Notes on a minibinder for a Streptomycetaceae regulatory protein

The target is a regulatory protein from Streptomycetaceae; the sequence shown may be only one domain of it.

Target sequence: MARIVIRPDLTDTLHMVATPPAPKLADAATGLVATDRESGAQLYTVQLLETYDGTAQLIKVTVPEGGFDTSLTAGAVVRPVGLLATPWANVFNGQVQHGVAYRAASLASSSATGVSAAPADAPKAAKS

Starting binder, the first baseline: SKEEIEILKNLYEIVERRYNEVFAEGDSAEARETLKIYKIYLRIIAKPVKAAIERERAARAANQ

Every structure, contact and binding outcome below was computed by a structure prediction model, which scored the interface; nothing was measured.

1. Step 1 made one replacement in the starting binder, K36R. In the presence of K36R, predicted binding to the target appeared unaffected, and the starting design stayed the baseline. K36 is on helix 2 and had no steady contact with the target; R36 had none either. The neighbouring binder residue I37 gained a contact with target T113, without visible benefit. The likely reason for the flat result is that one positive side chain took the place of another, away from the interface.

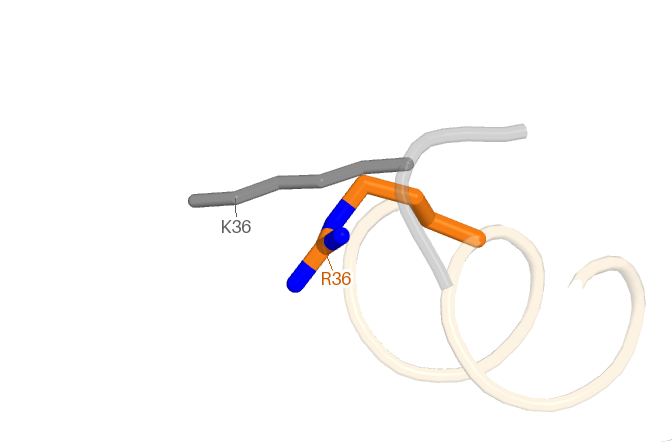
Close-up of K36R, with the old side chain in gray and the new one in orange; no target residue (blue) is close enough to be drawn. Only one of the repeated predictions is pictured each time, with dashes for its possible hydrogen bonds; the text goes by what most predictions agree on, which may be fewer bonds.

2. Step 2 combined I7Q/E13G/Y41L. Carrying all three, the binder was predicted to attach less firmly, and the baseline was kept. On helix 1, I7 had rested against target A18 and L58, while E13 had no steady contact. On helix 2, Y41 had covered target L14, M16 and V77. None of the three new residues was placed with confidence. Putting polar glutamine where isoleucine had met nonpolar residues may have contributed, but the three effects could not be separated here.

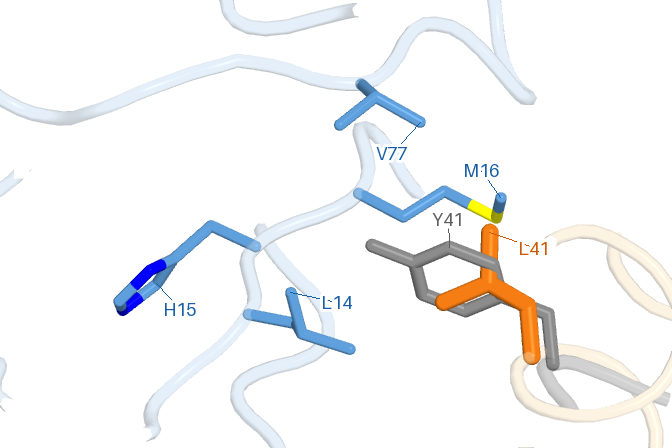
Close-up of Y41L, the variant laid onto the earlier design's pose, with target L14, H15, M16 and V77.

3. Step 3 combined E4M/L8I/R18P, all on helix 1. The variant behaved as a badly compromised binder in the prediction, and the baseline did not change. E4 had lain against target L58, and L8 against target L49 and L58. R18 had hydrogen-bonded to target T73 and to the backbone of target G75. The model could not settle any of the new residues at the interface. Proline cannot replace arginine's charge or its side-chain hydrogen bonds, a plausible part of the loss, though the trio was never split.

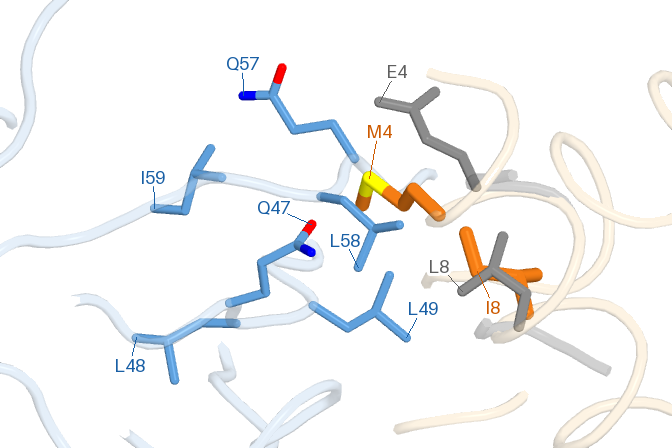
Close-up of L8I and E4M, the variant laid onto the earlier design's pose, with target Q47, L48, L49, Q57, L58 and I59.

4. Step 4 tried L8M alone. Following this replacement, the complex with the target was predicted to be equally stable, so L8 remained in the baseline. L8, on helix 1, touched target L49 and L58, and M8 met the same two residues. Binder Y41 lost its contact with target L14, at no evident cost. Methionine is also a long, nonpolar side chain, which probably explains why the exchange was tolerated.

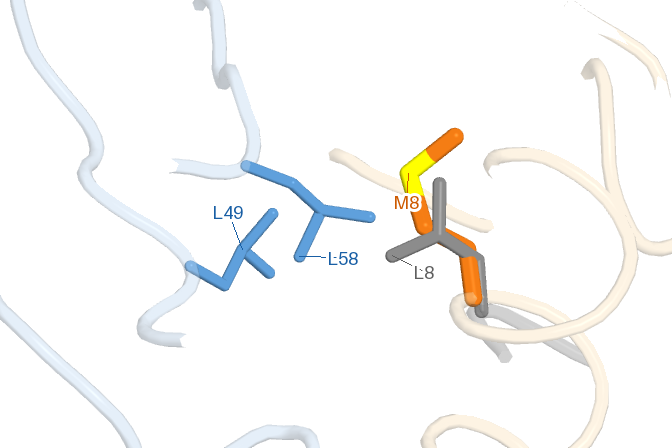
Close-up of L8M, with target L49 and L58.

5. Step 5 paired L11A/I44L. Against the target, the double variant was predicted to perform worse than the baseline, which was retained. L11, on helix 1, had reached target M16, A18, L49 and A74, a broad set of contacts for one side chain. I44, on helix 2, had touched target T51. Neither A11 nor L44 was confidently positioned. Alanine is much smaller than leucine and could not cover as much nonpolar surface, so A11 is the likelier source of the loss, but the pair was not tested apart.

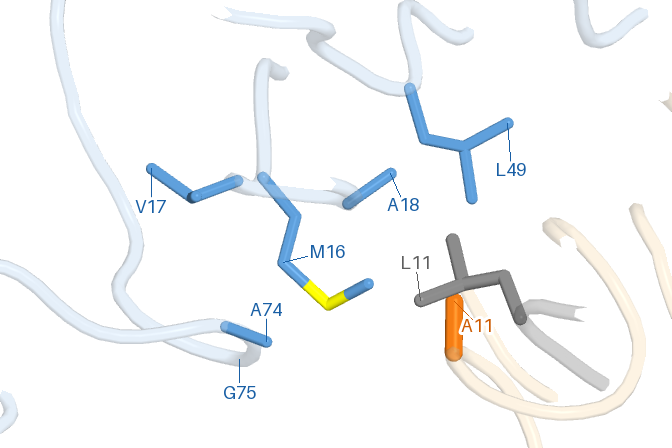
Close-up of L11A, with target M16, V17, A18, L49, A74 and G75.

6. Step 6 paired F23E/I37L. In the presence of both, predicted binding to the target appeared enhanced, and E23 and L37 entered the baseline. F23, on helix 1, had no steady contact with the target, and neither did E23. On helix 2, I37 had only grazed target S111, whereas L37 lightly touched target L14, V77 and T113. Binder L8 lost its contact with target L49. The slightly wider nonpolar contact of L37 may have helped, but the contacts do not show what E23 contributed.

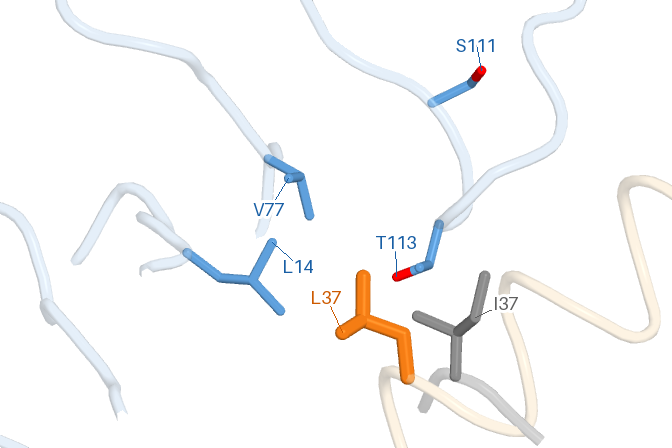
Close-up of I37L, with target L14, V77, S111 and T113.

7. Step 7 made the single replacement I40F in the new baseline. Carrying I40F, the binder was predicted to attach more firmly, and F40 was carried forward. I40, on helix 2, had no steady contact with the target. F40 lay against target L14 and T51, and the whole binder shifted its pose. A large aromatic ring offers more nonpolar surface than isoleucine, which probably let this position take part in the interface.

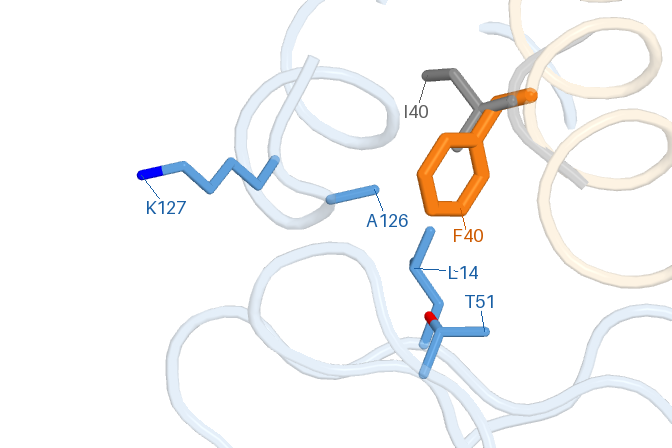
Close-up of I40F, the old binder laid onto the new pose, with target L14, T51, A126 and K127.

8. Step 8 tried Y41P. The variant behaved as a severely compromised binder in the prediction, and Y41 stayed in the baseline. After the shift of step 7, Y41 touched target M16 and L49; P41 touched target L14 and M16. The pose moved again. Binder Y38 gained target M16 and I44 gained target T55, while F40 lost target L14 and K47 lost its hydrogen bond to the backbone of target G54. Proline fits poorly within a helix, so a disturbed helix 2 is a reasonable suspicion.

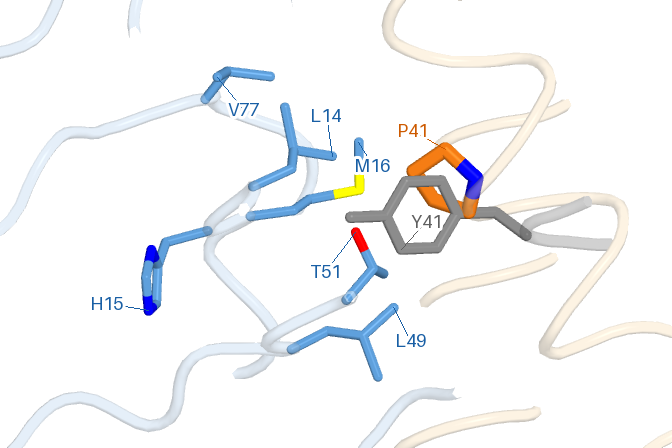
Close-up of Y41P, with target L14, H15, M16, L49, T51 and V77.

9. Step 9 tried Y41F at the same position. Following it, the complex with the target was predicted to be equally stable, and Y41 was kept. F41 touched target L14, M16 and T51, where Y41 had touched target M16 and L49, and the pose shifted somewhat. The two side chains share an aromatic ring and differ by one hydroxyl group. The even result suggests that this hydroxyl was not essential.

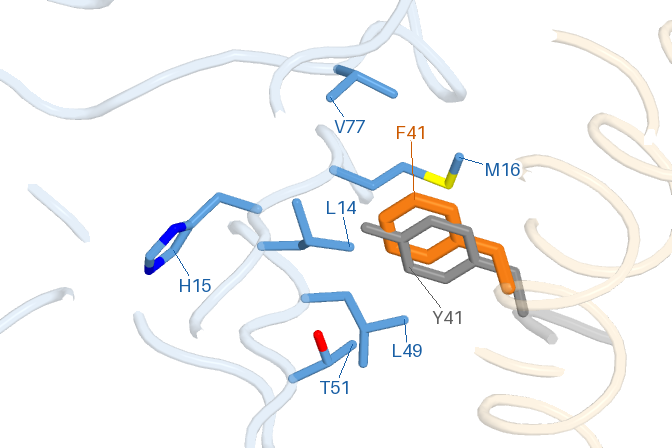
Close-up of Y41F, with target L14, H15, M16, L49, T51 and V77.

10. Step 10 tried P48L. Against the target, the L48 form was predicted to perform better than the baseline, and it became the new one. P48, on helix 2, had no steady contact with the target, while L48 met target A56. The pose shifted, and some contacts disappeared: binder E4 with target L58, F40 with target L14, and the hydrogen bond from K47 to the backbone of target G54. The new nonpolar contact at A56 may have outweighed these losses.

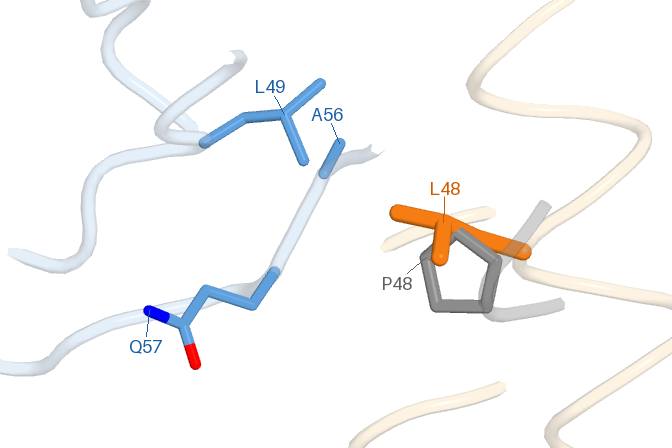
Close-up of P48L, the old binder laid onto the new pose, with target L49, A56 and Q57.

11. Step 11 returned to position 41 with Y41V. In the presence of V41, predicted binding to the target appeared greatly diminished, and the baseline was unchanged. Y41 still touched target M16 and L49; V41 was not placed with any confidence. Valine is nonpolar but small and has no ring, so it probably left much of this nonpolar surface uncovered.

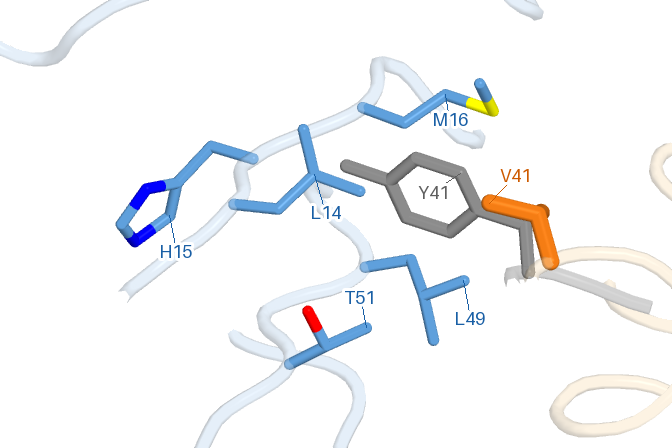
Close-up of Y41V, with target L14, H15, M16, L49 and T51.

12. Step 12 tried E30Q. Carrying Q30, the binder was predicted to attach with equal firmness, so E30 remained in the baseline. E30, near the start of helix 2, had made only a glancing contact with target T113, and Q30 made no steady one. The replacement removed a negative charge but kept a polar side chain of similar size. With so little contact to lose, an even result is unsurprising.

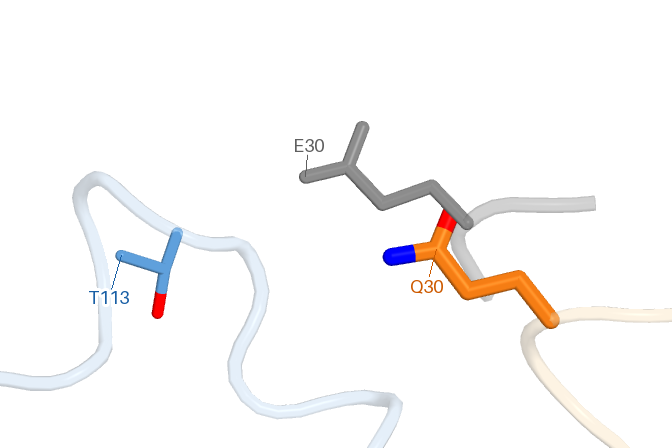
Close-up of E30Q, with target T113.

13. Step 13 tested Y41L alone. The variant behaved as a badly compromised binder in the prediction, and Y41 was retained. The contacts of Y41 with target M16 and L49 were not replaced by any confident placement of L41. Leucine is larger than valine and just as nonpolar, yet it fared no better in kind. Since phenylalanine had been tolerated here, the aromatic ring appears to be what mattered.

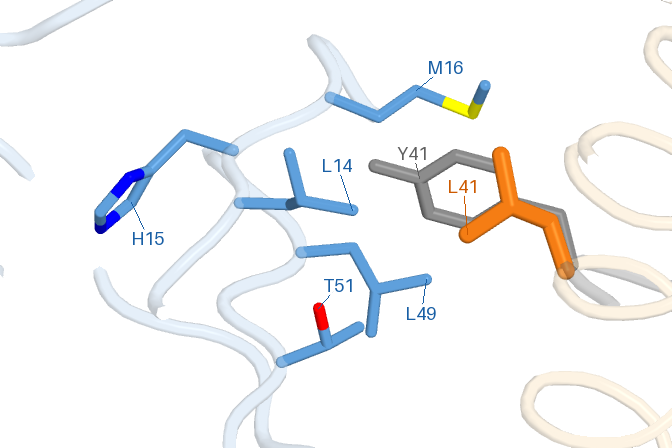
Close-up of Y41L, the variant laid onto the earlier design's pose, with target L14, H15, M16, L49 and T51.

14. Step 14 tried K39R. Following this replacement, the complex with the target was predicted to be equally stable, and K39 was kept. Neither K39 nor R39, on helix 2, held a steady contact with the target. The positive charge was preserved and no interface contact was altered, which fits the lack of effect.

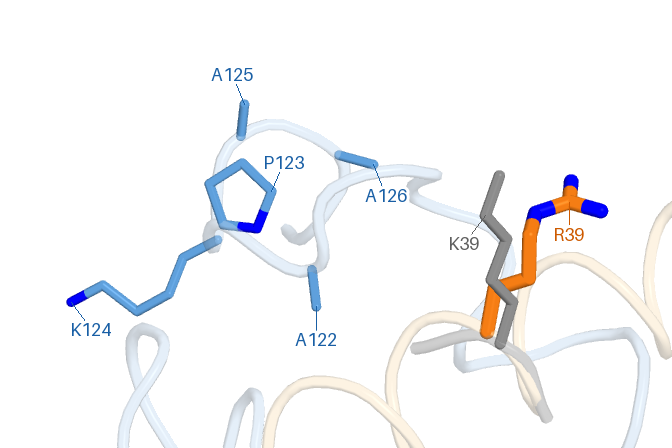
Close-up of K39R, with target A122, P123, K124, A125 and A126.

15. Step 15 combined I14A/Y41F/V49L. Against the target, the triple variant was predicted to perform better than the baseline, and all three replacements were carried forward. On helix 1, A14 kept the contact with target A74 that I14 had made. On helix 2, F41 touched target L14, M16, L49 and T51, against only M16 and L49 for Y41. Neither V49 nor L49 of the binder had a steady contact. The broader reach of F41 may have helped, but Y41F alone had been neutral in an earlier baseline, so the gain cannot be assigned to it.

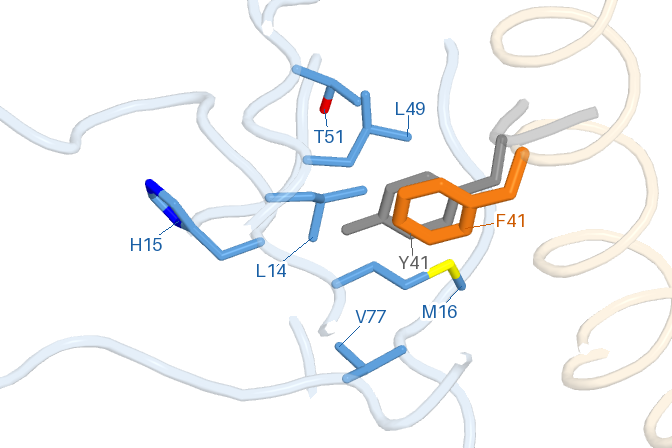
Close-up of Y41F, with target L14, H15, M16, L49, T51 and V77.

16. Step 16 tried I7A. In the presence of A7, predicted binding to the target appeared greatly diminished, and I7 stayed in the baseline. I7, on helix 1, rested against target L58, and A7 was not confidently placed there. Alanine is nonpolar too, so the loss probably reflects size: the short side chain covers far less of L58.

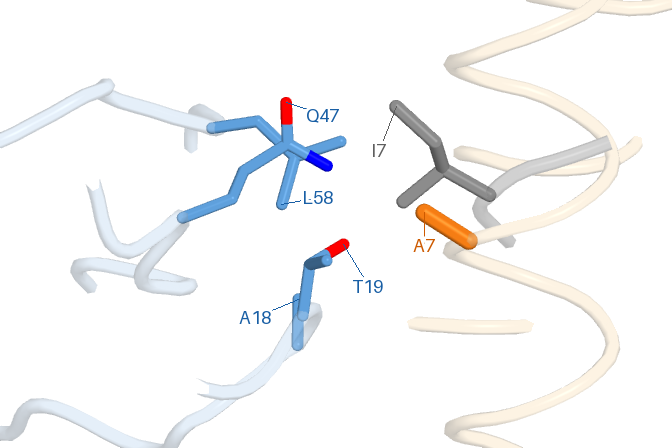
Close-up of I7A, with target A18, T19, Q47 and L58.

17. Step 17 combined E13G/L37R/F41L. Carrying the three, the binder was predicted to attach far less firmly, and the baseline stood. Position 13 had no steady contact before or after. L37 had grazed target L14, V77 and A125, and R37 had no steady contact. L41 kept target L14 and M16 but lost L49 and T51. The pose shifted, binder F40 lost target T51, R18 lost its hydrogen bond to the backbone of target A74, and I44 gained target A56. Losing the ring at 41 is a likely contributor, though not an isolated one.

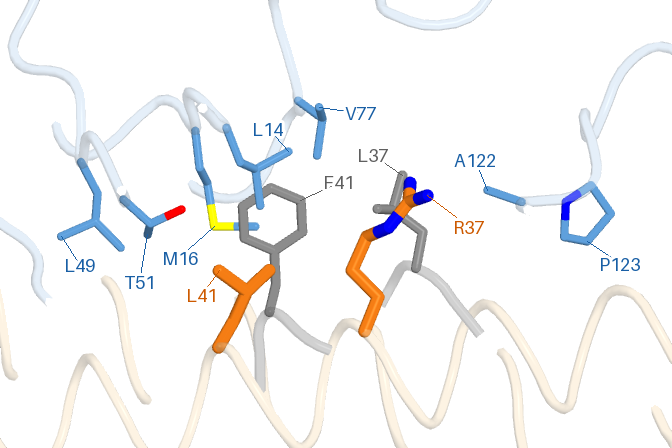
Close-up of F41L and L37R, with target L14, M16, L49, T51, V77, A122 and P123.

The best design was therefore the one from step 15, predicted to bind far better than the starting binder and with a confidently modelled interface.

Final binder sequence: SKEEIEILKNLYEAVERRYNEVEAEGDSAEARETLKLYKFFLRIIAKLLKAAIERERAARAANQ

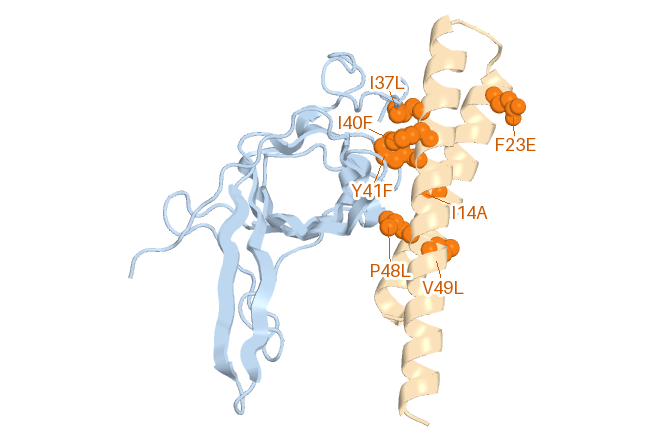
The whole final complex, with the target in pale blue, the binder in pale orange and the side chains that differ from the start as orange spheres.

What this target wants from a binder, according to the predictions, is mainly a nonpolar face built from two helices, set against target L14, M16, A18, L49, T51 and L58. Position 41 is the clearest case. It favored an aromatic ring, with tyrosine and phenylalanine equivalent when exchanged alone, while proline, valine and leucine each cost a great deal. Position 40 favored phenylalanine, which in the final model met target L14, T51, A122 and P123. Position 48 favored leucine over proline, against target A56.

On helix 1, position 7 favored isoleucine, and shortening it to alanine was very costly. Position 8 accepted leucine or methionine. Leucine at 11 made broad contacts, and its loss to alanine is probably harmful, though that was seen only alongside a second replacement. Alanine at 14 sufficed to touch target A74, but came in with two other changes. R18 is worth keeping for its hydrogen bonds to target T73 and the backbone of A74; its removal was tested only in a group.

The predictions advise against small or ringless side chains at 41 and a shortened side chain at 7. They also raise doubts, from grouped replacements only, about glutamine at 7 and arginine at 37. Like-for-like polar changes at 30, 36 and 39, away from the main contacts, made little difference.